# Minibinder variants against a Rhodococcus helix-turn-helix regulator

The target is a helix-turn-helix transcriptional regulator from Rhodococcus.

Target sequence: MAADNIRMTPAVQAVLTLLLRHPEKEIYGYRVMDALGYSSGKTYRILARLTGANWLVRHDPGVDSVSGKPRVTYSIAPAARTTIKAALADARERERRGSRFRAHGPRLPPSIE

Starting binder, the first reference: QPGTFLEFYRRVRDYNAYDLYGMIVAAGLDPDQFSFEALERFFENFIRALKITDEEASEAALQELEREIREEAARLQ

Here is the predicted structure of the unmutated complex.
Amino acid sequence: MAADNIRMTPAVQAVLTLLLRHPEKEIYGYRVMDALGYSSGKTYRILARLTGANWLVRHDPGVDSVSGKPRVTYSIAPAARTTIKAALADARERERRGSRFRAHGPRLPPSIE
Amino acid sequence: QPGTFLEFYRRVRDYNAYDLYGMIVAAGLDPDQFSFEALERFFENFIRALKITDEEASEAALQELEREIREEAARLQ
Repeated sequence: MAADNIRMTPAVQAVLTLLLRHPEKEIYGYRVMDALGYSSGKTYRILARLTGANWLVRHDPGVDSVSGKPRVTYSIAPAARTTIKAALADARERERRGSRFRAHGPRLPPSIE
Repeated sequence: QPGTFLEFYRRVRDYNAYDLYGMIVAAGLDPDQFSFEALERFFENFIRALKITDEEASEAALQELEREIREEAARLQ
């Protein structure tokens, strides 16, 4: 239950949007990190949670030793593609509604020291 | 030592060990330099952080883990 709860935070949305540009492409986690400017811990936390929800496929390095270093890659799980797109659309719609409410929030003056 | 991480992976039998592997490599470190005991500690902390539902607390726990891994690597120099 808790492990399958994908909270569509802005960071999760950014990762999924990035991966959906080329959903069949396997990408190194460090490329996601570099493209979004996140720390390795933040990046791999998101990748691990999305993989645990079966939204991503993690491609283990056990077959190829060409680089001499195992390299883990990730791609959009084909079976989850529609679910992911729907979750992104829903999150963006909720943000649109929230933005309208936030835009009419309190009439507080600018920060006064 | 070459193969230390593979032996660790066999012991834990959890694919999240490869997520930890990726995090260590992304930090610029070689996972095979660490002892089993260190890898176990890192993995326990990684899994614990993944289970934290509060996003900010989970991220903070992983930032602390990344710092711990770098400190251990520095001790091994």

All structures and outcomes here are computed predictions, not laboratory measurements.

## 1. Position 66

What happens when the binder's helix 4 takes the mutation glutamate 66 to lysine?

Result: Computed binding goes down, and the reference stays. Glu66 hydrogen-bonds to target Ser40 and the backbone of Gly41, while the lysine variant cannot be placed reliably. A lysine side chain cannot accept hydrogen bonds as a carboxylate does, which may explain the loss.

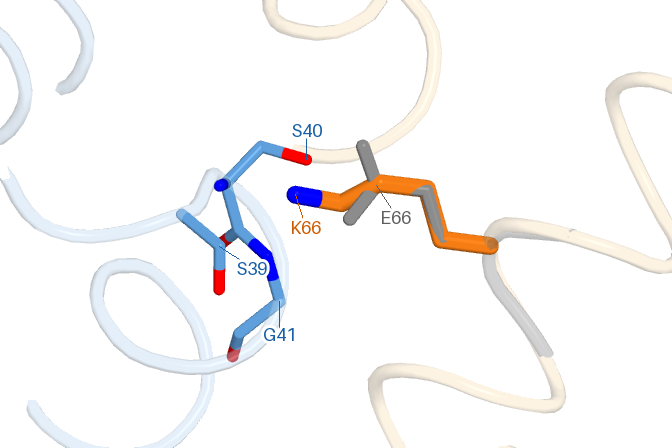
Glutamate 66 to lysine, overlaid on the reference pose, with the old side chain gray, the new one orange and target Ser39, Ser40 and Gly41 blue. The close-ups each come from a single predicted structure, whose polar contacts are dashed; the discussion ignores those that don't recur across predictions.

## 2. Position 18

How does the binder respond to changing tyrosine 18 to histidine in helix 2?

Result: The mutation lowers computed binding and is not kept. Tyr18 rests against Asp60, Pro61 and Val72 in the target's loops. With histidine the binding geometry is uncertain, but a smaller, more polar ring probably covers this patch less well.

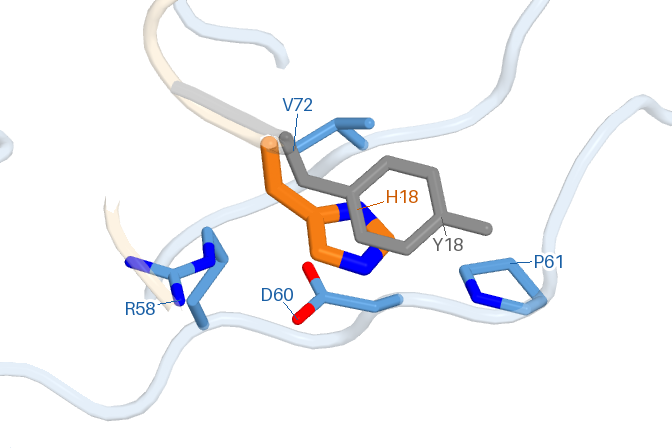
Tyrosine 18 to histidine, beside target Arg58, Asp60, Pro61 and Val72.

## 3. Position 18

What does tyrosine 18 to tryptophan do at the same binder site?

Result: Computed binding goes up sharply, and this variant becomes the reference. Trp18 keeps the contacts with target Pro61 and Val72 and trades Asp60 for Pro70, while binder Tyr21 gains contact with Val72. The broad indole ring seems well suited to the nonpolar surfaces of proline and valine.

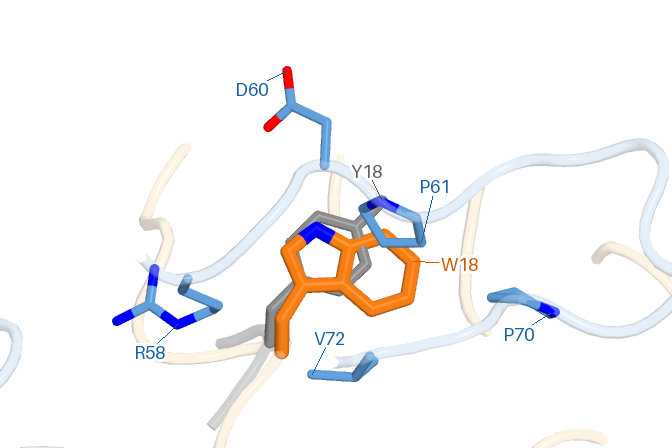
Tyrosine 18 to tryptophan, with target Asp60, Pro61, Pro70 and Val72.

## 4. Position 19

Next door in the binder, what is the effect of aspartate 19 to glutamate?

Result: Computed binding goes far down, so aspartate stays. Asp19 forms a salt bridge with target Arg58, hydrogen-bonds to Tyr74 and lies against Ala48. The variant has no dependable predicted placement. Since the charge is unchanged, the extra methylene presumably moves the carboxylate out of register with its partners.

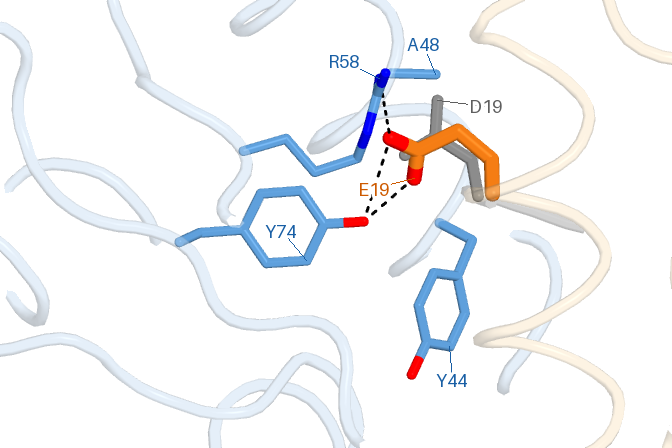
Aspartate 19 to glutamate, among target Tyr44, Ala48, Arg58 and Tyr74.

## 5. Position 16

What follows from changing asparagine 16 to tryptophan, also in binder helix 2?

Result: There is a large drop in computed binding, and the reference is unchanged. Asn16 only grazes target Ala48 and Arg58, and it is unclear how the variant would sit. One possibility is that this site, though lightly engaged, has no room for a bulky ring.

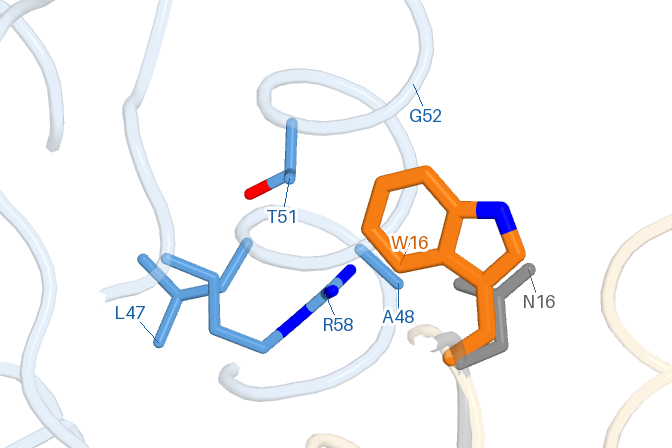
Asparagine 16 to tryptophan, overlaid on the reference pose near target Ala48, Thr51, Gly52 and Arg58.

## 6. Position 27

Farther along that helix, how does alanine 27 to methionine fare?

Result: Computed binding goes up, and Met27 joins Trp18 in the reference. Like alanine, methionine only brushes target Ser40. Elsewhere, binder Glu59 gains a salt bridge with target Arg45 and binder Glu66 settles against target Gly41, while binder Tyr21 loses its hydrogen bond to the target's Pro70 backbone and its contact with Val72. These mixed shifts do not clearly explain the gain.

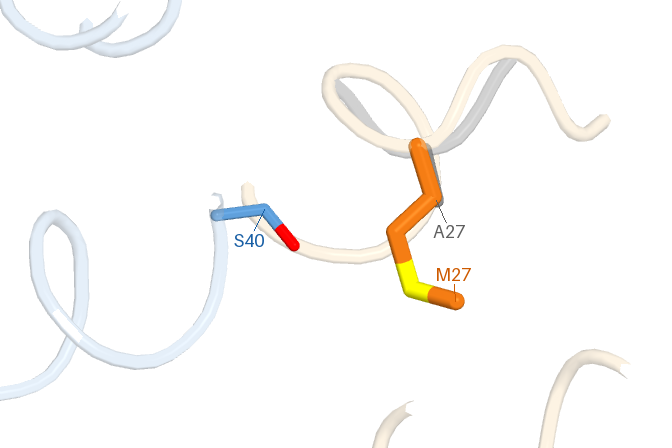
Alanine 27 to methionine, near target Ser40.

## 7. Position 18

What happens on changing the binder's tryptophan 18 to glutamate?

Result: Computed binding falls steeply, and Trp18 is retained. Its ring covers target Pro61, Pro70 and Val72, whereas glutamate yields no trustworthy arrangement of the complex. The mutation likely gives up nonpolar packing and may also bring a negative charge close to target Asp60.

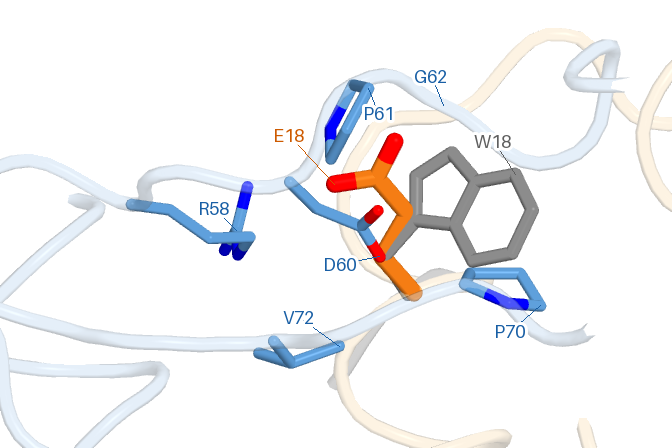
Tryptophan 18 to glutamate, beside target Asp60, Pro61, Pro70 and Val72.

## 8. Position 15

What comes of tyrosine 15 to glycine, which removes a side chain from binder helix 2?

Result: Computed binding rises, and Gly15 is carried forward. The backbone hydrogen bond from this position to target Arg58 survives. In binder helix 1, Tyr9 now touches target Val63 and Arg10 hydrogen-bonds to its backbone. Binder Trp18 adds target Asp60, although binder Glu59 loses its packing and salt bridge with target Arg45. Removing the ring may let the target's loop approach the binder more closely.

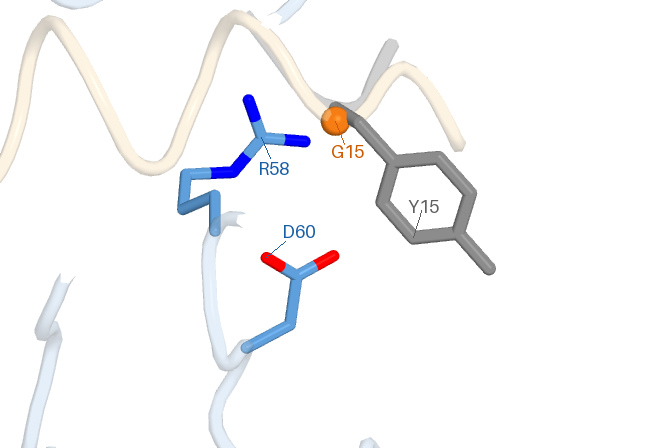
Tyrosine 15 to glycine, with target Arg58 and Asp60.

## 9. Position 18

With Gly15 in the binder, what does tryptophan 18 to asparagine do?

Result: Computed binding goes down a long way, so the reference stands. Trp18 touches target Asp60, Pro61, Pro70 and Val72, but Asn18 reaches only Pro61. Binder Tyr9 and Arg10 also lose their hold on target Val63. A short polar side chain appears unable to span the patch.

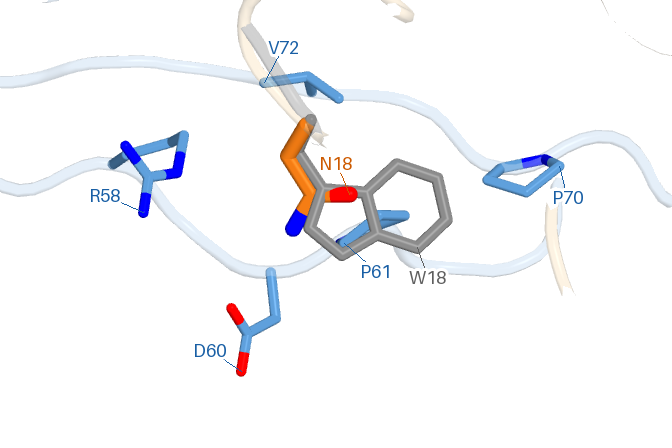
Tryptophan 18 to asparagine, facing target Asp60, Pro61, Pro70 and Val72.

## 10. Position 46

In binder helix 3, what is the effect of phenylalanine 46 to tyrosine?

Result: Computed binding goes down, and phenylalanine stays. Phe46 lies against target Ala48, and Tyr46 exchanges that contact for a hydrogen bond to the backbone of target Tyr44. The new bond may not repay the lost packing and the cost of taking a hydroxyl out of water.

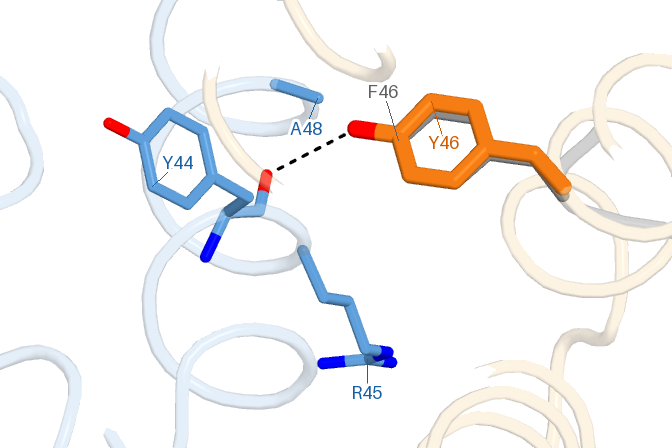
Phenylalanine 46 to tyrosine, near target Tyr44, Arg45 and Ala48.

## 11. Position 59

How does glutamate 59 to valine in binder helix 4 compare with the reference?

Result: This mutation sends computed binding sharply down and is dropped. Glu59 packs against target Lys42 and forms a salt bridge with it, while the variant's position on the target is unresolved. Losing the charge pair is a likely cause, and valine's poor fit in helices may add to it.

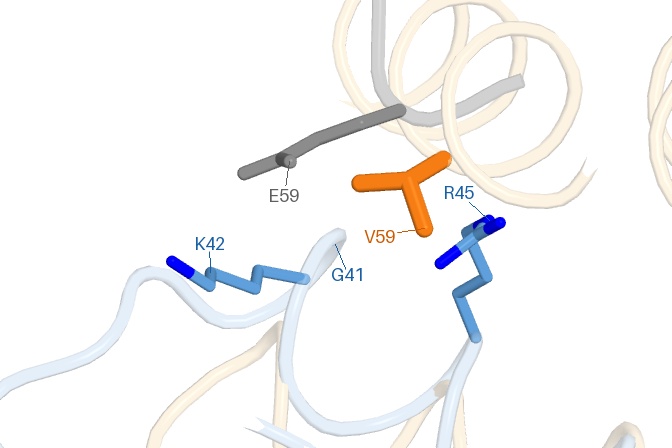
Glutamate 59 to valine, overlaid on the reference pose with target Gly41, Lys42 and Arg45.

## 12. Position 19

What follows from changing the binder's aspartate 19 to lysine?

Result: Computed binding drops heavily, leaving Asp19 in place. Aspartate pairs with target Arg58, hydrogen-bonds to Tyr74 and touches Ala48, but no convincing complex emerges with lysine. A positive charge probably repels Arg58. Taken with the glutamate variant, this suggests that both charge and length matter here.

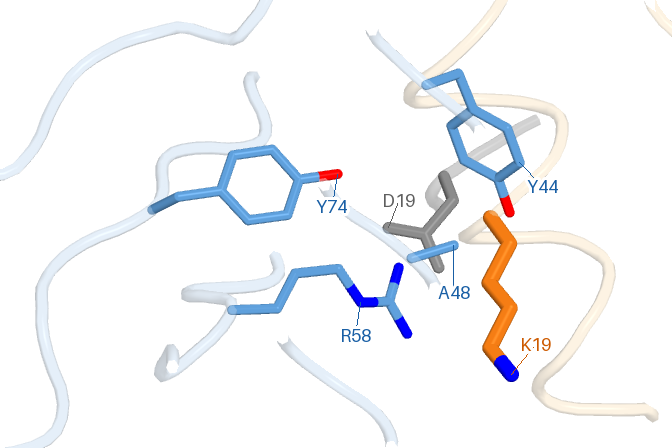
Aspartate 19 to lysine, among target Tyr44, Ala48, Arg58 and Tyr74.

## 13. Position 10

What does arginine 10 to phenylalanine do in binder helix 1?

Result: Computed binding is about the same, and the reference keeps arginine. The hydrogen bond to the backbone of target Val63 disappears, and Phe10 finds no lasting partner on the target. Binder Tyr9 also leaves Val63, while binder Ala26 gains contact with target Tyr30. The Val63 contacts therefore look dispensable, or at least easily offset.

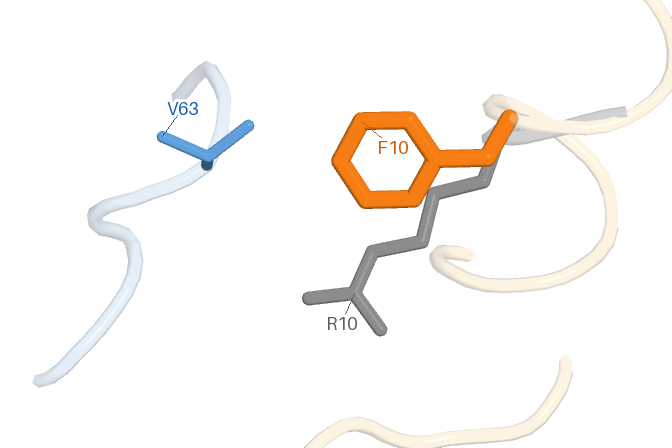
Arginine 10 to phenylalanine, near target Val63.

## 14. Position 62

In binder helix 4, how does leucine 62 to aspartate fare?

Result: Computed binding hardly moves, and the mutation is not adopted. Asp62 touches target Gly41 and Arg45, as leucine does, and adds a salt bridge with Arg45. Binder Phe46 gains contact with target Tyr44, and the backbone of binder Ala49 hydrogen-bonds to target Arg49. The added charge may bring little because Arg45 already pairs with binder Glu55.

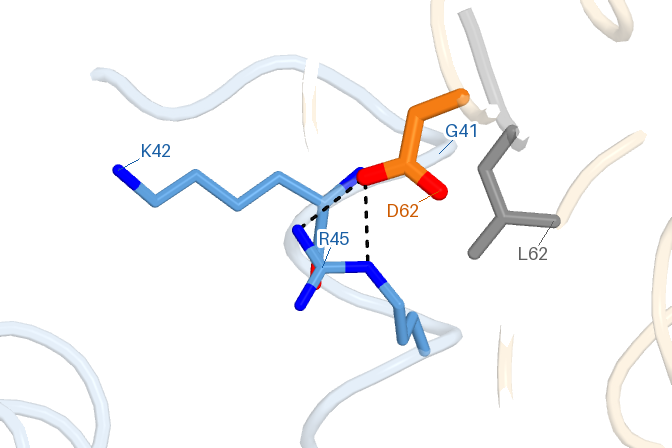
Leucine 62 to aspartate, beside target Gly41, Lys42 and Arg45.

## 15. Position 62

What about leucine 62 to phenylalanine at the same binder site?

Result: Computed binding stays roughly level, so Leu62 remains. The ring meets the same target residues, Gly41 and Arg45, while binder Leu50 loses contact with Arg45. Since aliphatic, acidic and aromatic side chains perform alike, this position appears tolerant.

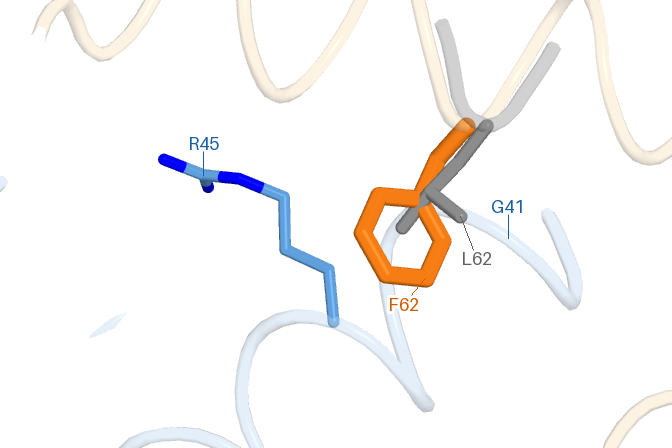
Leucine 62 to phenylalanine, with target Gly41 and Arg45.

## 16. Position 22

What happens with glycine 22 to valine in binder helix 2?

Result: Computed binding goes down, and glycine is kept. The Gly22 backbone hydrogen-bonds to target Tyr44, whereas Val22 presses against target Tyr44 and Val72 without that bond. The branched side chain may prevent the close approach that the bond needs.

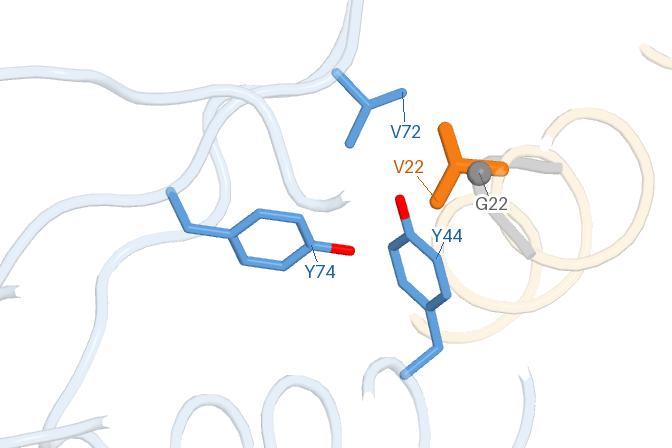
Glycine 22 to valine, near target Tyr44, Val72 and Tyr74.

## The final design and what the target favors

The best design is variant 8, which combines tyrosine 18 to tryptophan, alanine 27 to methionine and tyrosine 15 to glycine. Its computed binding is far above that of the starting binder, and its interface is predicted with confidence.

Final sequence: QPGTFLEFYRRVRDGNAWDLYGMIVAMGLDPDQFSFEALERFFENFIRALKITDEEASEAALQELEREIREEAARLQ

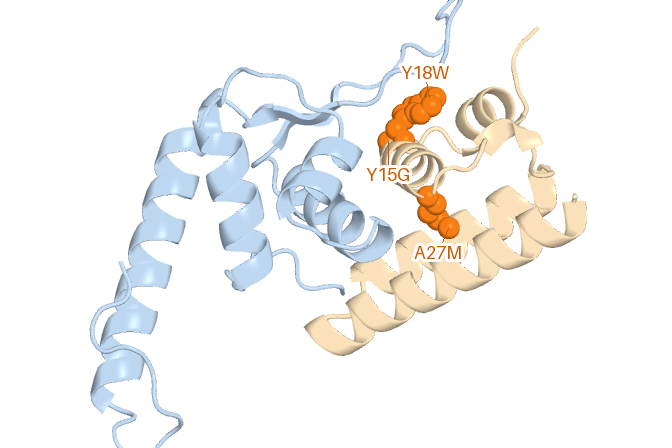
The whole final complex, with the target pale blue, the binder pale orange and the side chains that differ from the start as orange spheres.

On binder helix 2, the predictions favor a large aromatic residue at position 18, ideally tryptophan among those tried, to cover target Pro61, Pro70 and Val72. Beside it they favor the short acid Asp19 for target Arg58 and Tyr74. Glycine is preferred over tyrosine at 15 and over valine at 22, both sites that bond through their backbone. Methionine is preferred over alanine at 27, for reasons that remain unclear.

On helices 3 and 4, the predictions favor the nonpolar ring of Phe46 against target Ala48, the negative charge of Glu59 opposite target Lys42, and Glu66 as a hydrogen-bond acceptor for target Ser40 and Gly41. Binder Met23 also lies against target Tyr44, and binder Leu50, Glu55 and Ser58 engage target Arg45 and Arg49, though no variant tests them. Binder positions 10 and 62 tolerate the replacements tried.

The predictions argue against smaller polar residues at 18, a longer or positive side chain at 19, added bulk at 16 or 22, a hydroxyl on the ring at 46, and loss of the acid at 59 or 66. An extra hydrogen bond or salt bridge does not by itself ensure that computed binding goes up.